Substitutions in a nanobody against SPRY domain-containing protein 7

Our target was SPRY domain-containing protein 7 from Bdelloidea, or possibly one domain of it: MLSYIKDACCLRILRGASYANNIVIHRPEVSLDTSRMGQDVVVVKNGRRLCGTGGAISNAPIVQNKAYFEVKLQTQGVWGVGLGTRRVNLSKVPLGYDSDSWILQHSGEIKHDSKLLGQIKTPIEEGDVIGFAYDHELFRIFINGQEQEPAVRISTRTTVFPVFYVDEGAILDIQFGTFYYPPPEGGFDRILLEKSLL

We started from this nanobody, numbered sequentially along its chain: QVQLVESGGGLVQAGGSLRLSCAASGFTLSDHNTWWYRQAPGKEREWVAAIIGPGNQTWYADSVKGRFTISRDNAKNTVYLQMNSLKPEDTAVYYCNVIIDDEDEPLTEYWGQGTQVTVSA

A model of the two together, with the target as the first chain:
């Protein structure tokens, strides 16, 4: 029954937000970089929904002191979210198996350079909102506004970006500017474009 | 179609109280996230409280914890901000923000017009 299609990423693209009547369209300052994606990935919803197979990266690095972003797990599957260098291979899924990415995977495992950095014990379910806070030392993870253990130490001299991947029918909705939950206390804010900091 | 109307602002002495209201029409508030923001002159808009549906979980900025309470009256389709122990630094225009999440337009924001709160020393 087509009326029950829950995974309608590509089928709904033609109904676009630009035709909304009484809806205020909020343009985010940061989005997914549509010029740099995995070969089989699809980005829709004005750069906010990731589906298909492969990786994606934000169009801005984290250069501010304290940054926050979110994803909503729209559809279960194989997925990951984290930080990556400019050199991250967005065509290679899963991420977290080289020195260019630090990834929370759908299993709750946090991986870097093929090593397990930590394990989130709370199951991540369809409809959950996963928040990420990074201050250039600790990478903190939130599920539906509740901070999870462990926080993972990521201290690198290399510039990092939010990175994402999907496979096996997973769909991620990515929030850079309008959030489901408040950023954590202590001065965390949305990721800002570098020229907005000047 | 969607409308948010704030009310309840005004002038109050430090230590006083006000209750702000955000009345919604064109949708049901209880299923959506409602935020109160404020903007003082010359400053960026900042969030102060949120009530996240459908679980009615509440969050507060550090600057207002213990003094402000956000609540929702579903029968009146209205969100409230009870502001107690007001300080001059609470002086701002207060805005209601609702986030509507649907299949075609995730995280669509609606804003009210704002209501002025002025706290005199």
């Amino acid at each position: 029954m087509l009326s029950y299609i829950k995974d309608a990423c590509c089928l709904r693209i033609l109904r676009g937000a630009s035709y909304a009547n009484n809806i205020v369209i909020h343009r985010p300052e940061v989005s997914l970089d549509t010029s740099r994606m995995g070969q089989d990935v699809v980005v829709v919803k004005n750069g906010r929904r990731l589906c298909g197979t492969g990786g994606a990266i934000s169009n801005a690095p984290i250069v501010q002191n304290k940054a926050y972003f979110e994803v909503k797990l729209q559809t279960q599957g194989v997925w990951g979210v984290g930080l990556g260098t400019r050199r991250v291979n967005l065509s290679k899924v899963p991420l977290g198996y080289d020195s260019d990415s630090w990834i929370l995977q759908h299993s709750g495992e946090i991986k870097h350079d093929s090593k397990l950095l930590g394990q989130i014990k709370t199951p991540i379910e369809e409809g959950d909102v996963i928040g990420f806070a990074y201050d250039h030392e600790l990478f903190r993870i939130f599920i539906n506004g509740q901070e999870q253990e462990p926080a993972v130490r990521i201290s690198t001299r290399t510039t990092v970006f939010p990175v994402f991947y999907v496979d096996e029918g997973a769909i991620l909705d990515i929030q850079f500017g309008t959030f489901y939950y408040p950023p954590p206390e202590g001065g965390f804010d949305r990721i800002l474009l570098e020229k907005s900091l000047l | 179609q969607v409308q948010l109307v704030e009310s309840g602002g005004g002038l109050v002495q430090a230590g006083g109280s006000l209750r702000l209201s955000c009345a919604a029409s064109g949708f049901t508030l209880s299923d959506h996230n409602t935020w109160w923001y404020r903007q003082a002159p010359g400053k960026e808009r900042e969030w102060v409280a949120a009530i996240i549906g459908p679980g009615n979980q509440t969050w507060y900025a550090d600057s207002v914890k213990g003094r402000f309470t956000i609540s929702r009256d579903n029968a009146k389709n209205t969100v409230y901000l009870q502001m107690n122990s007001l300080k001059p630094e609470d002086t701002a225009v207060y805005y209601c923000n609702v986030i509507i999440d649907d299949e075609d337009e995730p995280l669509t924001e609606y804003w009210g017009q704002g209501t002025q709160v002025t706290v005199s020393a």

Every structure and binding outcome here came from computation, and none was measured.

We began with W35V and E105W, and with them the binder was predicted to grip the target far worse. Trp35, in the binder's CDR1 loop, had rested against target Tyr181 and Pro182, while Glu105 in CDR3 had only grazed target Lys45. The variant could not be placed reliably. Losing the broad tryptophan ring was a plausible cause, though the two substitutions could not be separated.

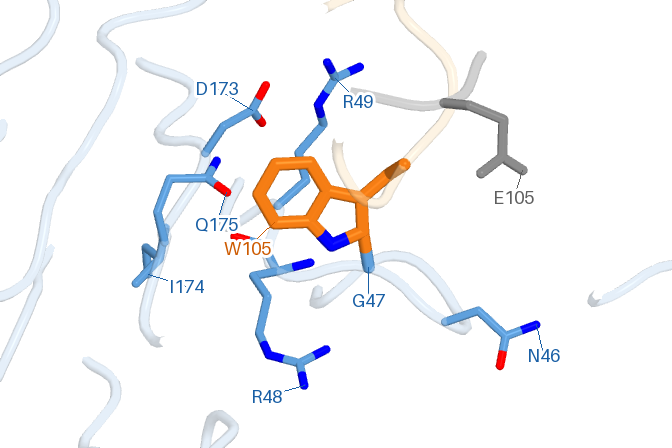
E105W near target Asn46, Arg48 and Asp173, with the old side chain gray, the new one orange and the target's residues blue. The close-ups each come from a single predicted structure, whose polar contacts are dashed; some don't hold up in repeat predictions, and the text doesn't count them.

The second step made P106S and E109V in CDR3, and modelled binding trailed that of the parent, still our starting design. Pro106 had brushed target Lys45 and Arg48, and serine reached only Lys45. Valine stayed against target Thr178 but could not make the hydrogen bond that Glu109 had offered it. The binder also shifted, leaving the cause uncertain.

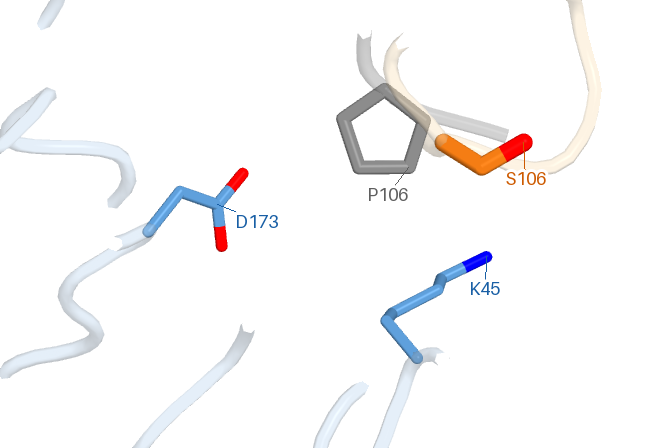
P106S beside target Lys45 and Asp173.

Next came E105R with Y110Q, whose predicted binding was much weaker than the parent's. No dependable complex emerged. The first substitution reversed a charge near target Lys45, and the second removed a CDR3 ring that had lain against target Ile23. Repulsion, lost hydrophobic contact or both may have been responsible.

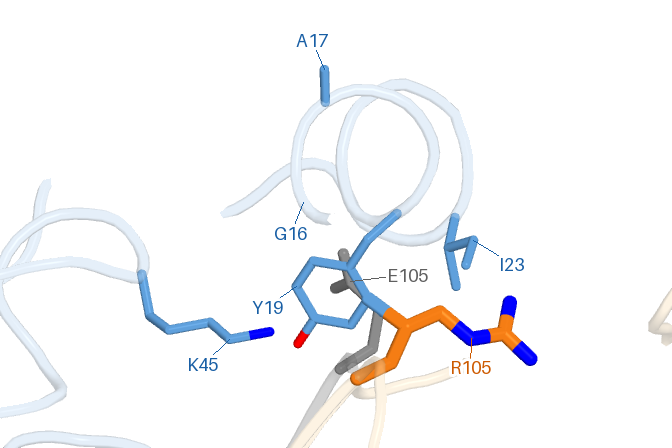
E105R with target Tyr19, Ile23 and Lys45.

Step four introduced S30G and P106G. Next to the parent, this variant was predicted to bind better, and both substitutions were carried forward. Position 30 in CDR1 had no lasting target contact before or after, and Gly106 merely skimmed target Arg48. But the binder moved, bringing its Leu107 against target Phe179 and giving its Asp62 a backbone hydrogen bond to target Glu185. Glycine's flexibility, at either site, may have let the loops settle.

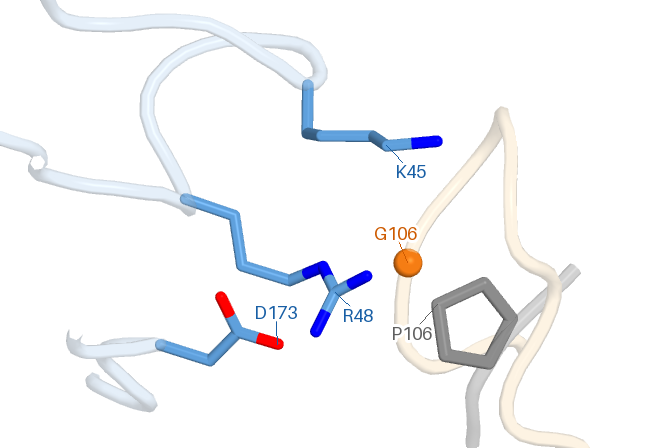
P106G among target Lys45, Arg48 and Asp173.

Under G106K and E109M, computed affinity fell steeply. Lysine put a long, positive side chain where glycine had sat near target Arg48, and methionine replaced the glutamate that hydrogen-bonded to target Thr178. Crowding or repulsion at 106 was conceivable, but there was no trustworthy structure in which to check.

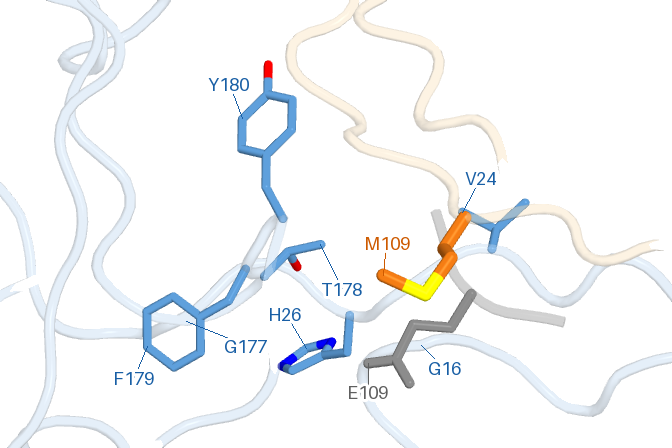
E109M with target His26, Thr178 and Phe179.

For W59L with G106V, the prediction was greatly worsened binding. Trp59 in CDR2 had covered target Gly145, Tyr181 and Pro182, and the smaller leucine lost Gly145. Val106 stayed in faint contact with target Arg48, and the binder shifted so that its Trp111 met target Val24. That gain apparently could not offset a smaller surface at 59, a stiffer loop at 106, or both.

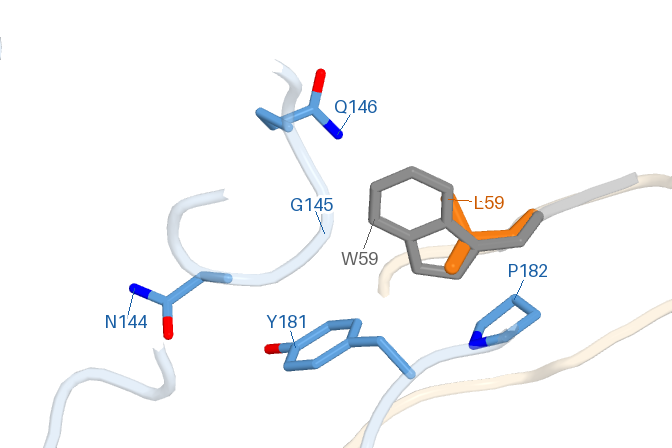
W59L facing target Gly145, Tyr181 and Pro182.

Step seven was I99E alone, and with it the binder was expected to hold the target better, so it became the parent. Ile99 in CDR3 had pressed on target Thr178, whereas glutamate only brushed Thr178, Phe179 and Tyr180. Those local contacts did not explain the gain. It may have come from the accompanying shift, which cost binder Asp62 its backbone hydrogen bond but formed salt bridges from binder Glu44 to target Arg190 and from binder Lys65 to target Glu185.

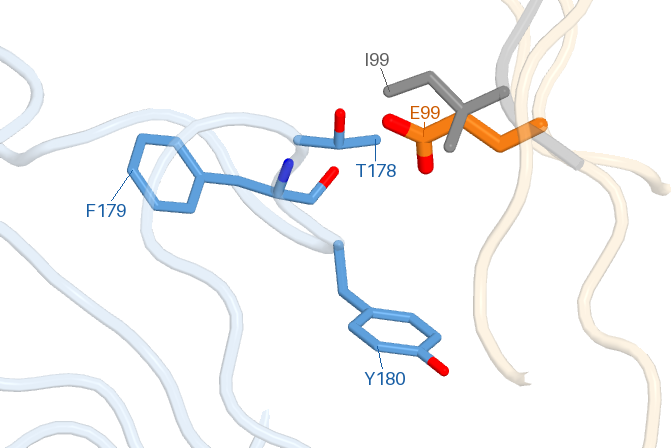
I99E alongside target Thr178, Phe179 and Tyr180.

Then came E105Q and E109H, and predicted binding fell far behind the parent's. By now binder Glu105 lay against target Gly16, hydrogen-bonded to the backbone of target Ala17, and used its own backbone to bond with target Arg48. Glutamine kept its shape but removed its charge, while histidine brought a ring to the position facing target Thr178. Either could have hurt, and the variant found no reliable placement.

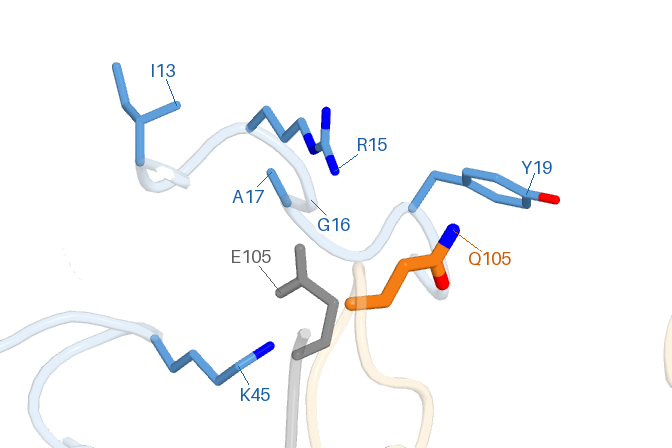
E105Q near target Gly16, Ala17 and Lys45.

The ninth step paired I52F with D104E, and here modelled binding was far weaker than the parent's, with no credible complex. Ile52 in CDR2 had leaned on target Tyr181. Asp104 in CDR3 had made a salt bridge with target Arg15 and a backbone hydrogen bond to target Lys45. Both substitutions preserved chemical character while adding size, suggesting that at least one site had little room to spare.

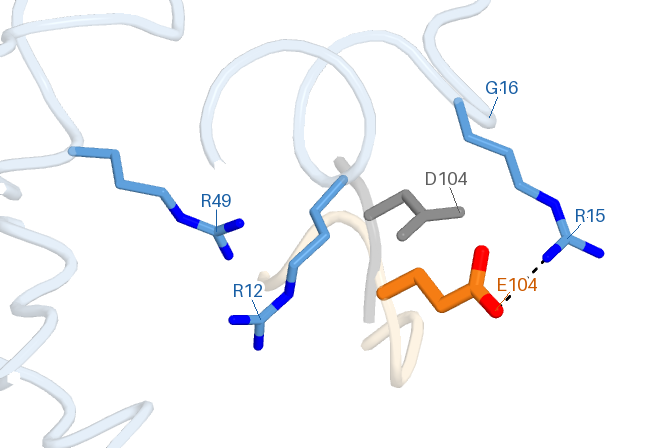
D104E with target Arg12, Arg15 and Arg49.

Step ten made E99S and E109S. This variant was predicted to bind about as well as the parent, which we kept. Ser99 lightly touched target Thr178 and Phe179, and Ser109 grazed Thr178 without the former hydrogen bond. The binder shifted, and the salt bridges from its Glu44 and Lys65 disappeared too. Those polar contacts therefore seemed dispensable, at least in this combination.

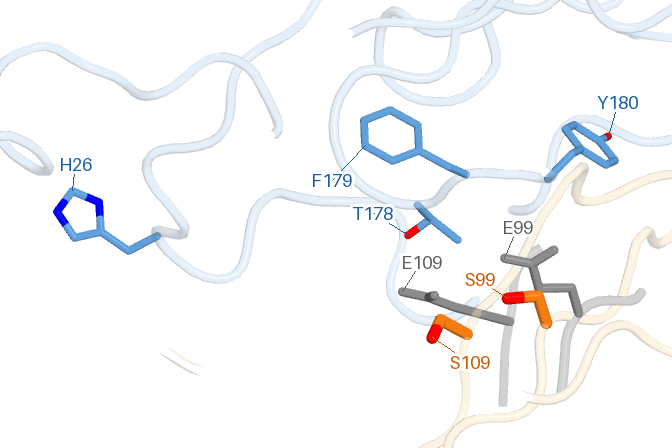
E109S and E99S near target Thr178, Phe179 and Tyr180.

Under N33Y and G106I, expected affinity dropped sharply, and the binder's position became uncertain. Asn33 in CDR1 had hydrogen-bonded to the backbone of target Tyr180, a bond that a much longer tyrosine would struggle to reproduce. Isoleucine added branched bulk where Gly106 had skirted target Arg48 and Asp173. This step could not divide the blame.

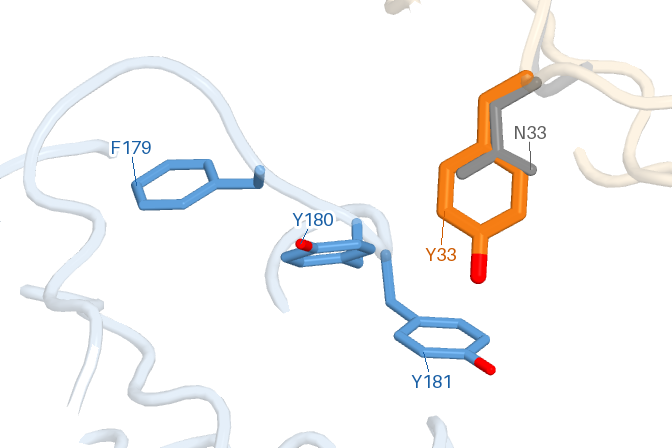
N33Y, laid onto the parent's pose, with target Phe179, Tyr180 and Tyr181.

For D102T with E109A, the computed verdict was improved binding, and this became the parent. Asp102 in CDR3 had lacked a consistent partner, while threonine just reached target Lys45. Ala109 kept only a light touch on target Thr178. As the binder moved, its Asp101 switched salt bridges from target Lys72 to Lys45, despite approaching the like charge of target Asp173. Binder Asp62 regained its backbone bond to target Glu185, and binder Glu44 and Lys65 lost their bridges. Shedding negative charge or bulk may have helped CDR3 reseat, though neither substitution was tested alone.

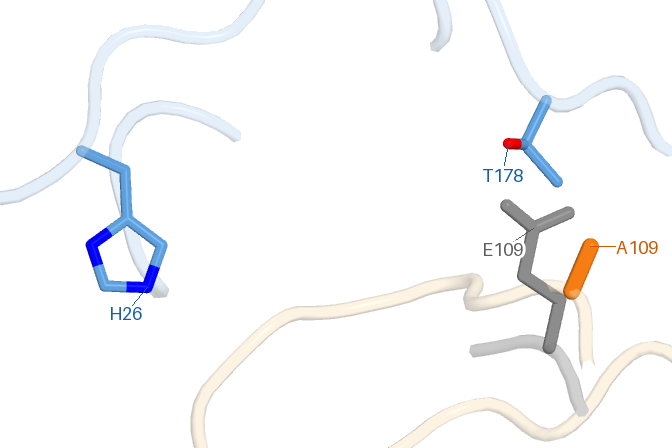
E109A beside target His26 and Thr178.

With N33I on its own, the binder's predicted grip was far worse, and no convincing complex formed. Isoleucine is close to asparagine in size, but it is branched and has no amide to bond with the backbone of target Tyr180. Together with the earlier tyrosine variant, this suggested that position 33 needed a compact hydrogen-bonding side chain.

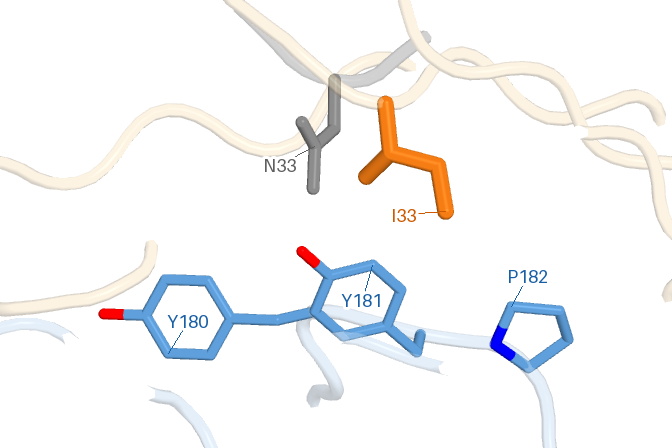
N33I facing target Tyr180, Tyr181 and Pro182.

Step fourteen combined E99V and L107F, and modelled binding lagged far behind the parent's. Binder Glu99 had by then settled against target Thr178, which valine only skimmed, along with Phe179. Phe107 kept leucine's backbone hydrogen bond to target Arg48 and its contacts with Thr178 and Tyr180, but exchanged Phe179 for Gln175. The shifted binder gained contacts elsewhere, including its Trp35 against target Phe179. However, its Trp59 left target Tyr181, its Asp62 lost the backbone bond, and its Asp101 lost the bridge to target Lys45. The larger ring may have levered the interface aside, although valine could also have contributed.

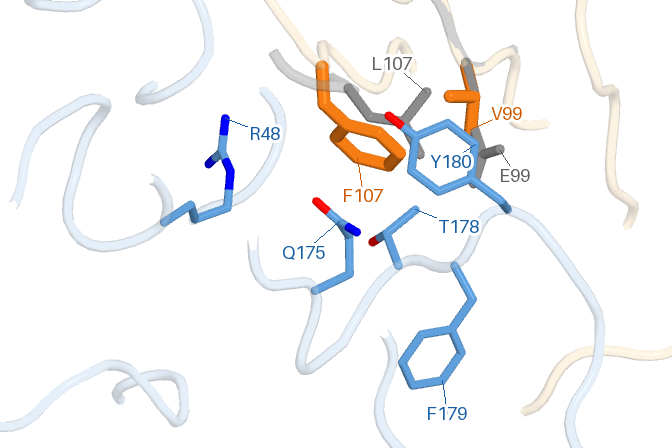
L107F and E99V, with the parent laid onto the new pose, near target Gln175, Thr178 and Phe179.

We then came to W35M alone, whose predicted binding was much weaker than the parent's. Binder Trp35 had still been lying against target Tyr181 and Pro182, and the variant could not be positioned with any certainty. Methionine is hydrophobic but flexible and ringless. As the earlier valine had hinted, this patch seemed to need a broad aromatic face.

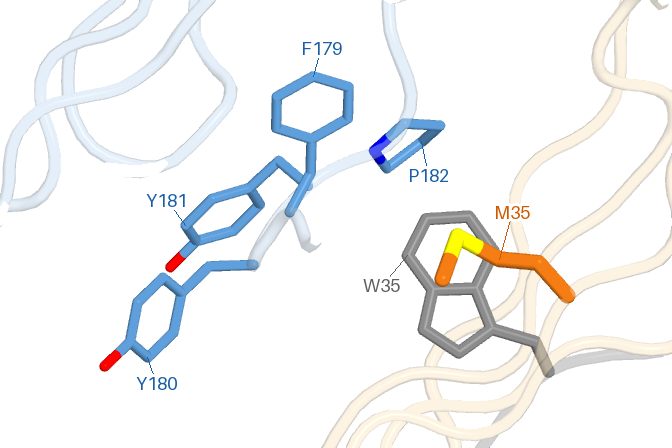
W35M next to target Tyr181 and Pro182.

Step sixteen brought I52G and L107I. Compared with the parent, the variant was expected to bind far worse, and it had no well-defined placement. Glycine removed the side chain that had met target Tyr181. Isoleucine moved the branch point toward the backbone at 107, where leucine had nestled against target Thr178, Phe179 and Tyr180. Lost packing, altered shape or both could have accounted for the result.

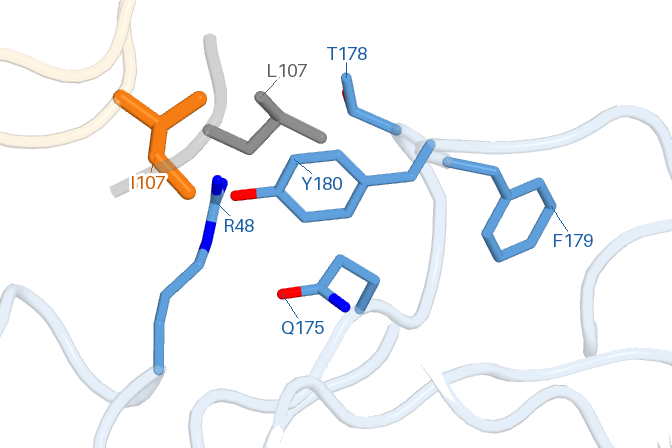
L107I, laid onto the parent's pose, with target Arg48, Thr178, Phe179 and Tyr180.

The best design was thus the one from step twelve, carrying S30G, I99E, D102T, P106G and E109A. Its interface was modelled with confidence, and it was predicted to bind far better than the starting nanobody.

Here is its sequence: QVQLVESGGGLVQAGGSLRLSCAASGFTLGDHNTWWYRQAPGKEREWVAAIIGPGNQTWYADSVKGRFTISRDNAKNTVYLQMNSLKPEDTAVYYCNVEIDTEDEGLTAYWGQGTQVTVSA

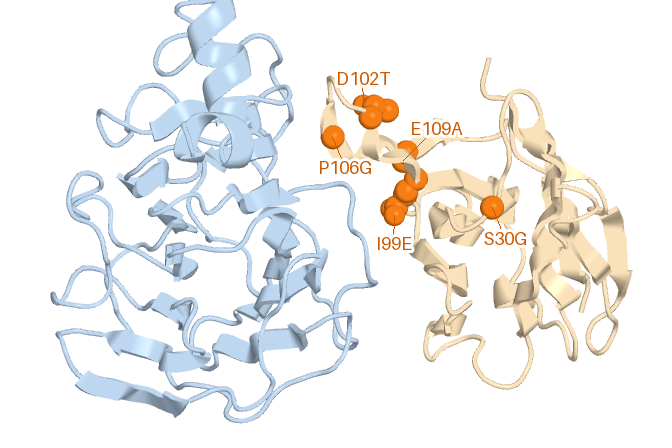
The whole final complex, with the target pale blue, the binder pale orange and the side chains that differ from the start as orange spheres.

So what did this target want? The predictions favored a binder built around the target's loop from Thr178 to Pro182. Binder Trp35, Trp47, Ile52 and Trp59 supplied aromatic and aliphatic surface for its Tyr181 and Pro182 end, binder Leu107 covered Thr178 through Tyr180, and binder Asn33 bonded to its backbone. Nearby, binder Asp101 paired with target Lys45, and the backbones of binder Glu105 and Leu107 held target Arg48.

The clearest preferences, from single substitutions, were for asparagine at 33, tryptophan at 35, and glutamate over isoleucine at 99. Paired substitutions pointed less firmly to glycine at 106 and a small residue at 109. The predictions argued against larger side chains at 106, reshaping the hydrophobic residues at 52, 59 or 107, and removing the acid at 105. Above all, they favored keeping the amide at 33 and the aromatic ring at 35.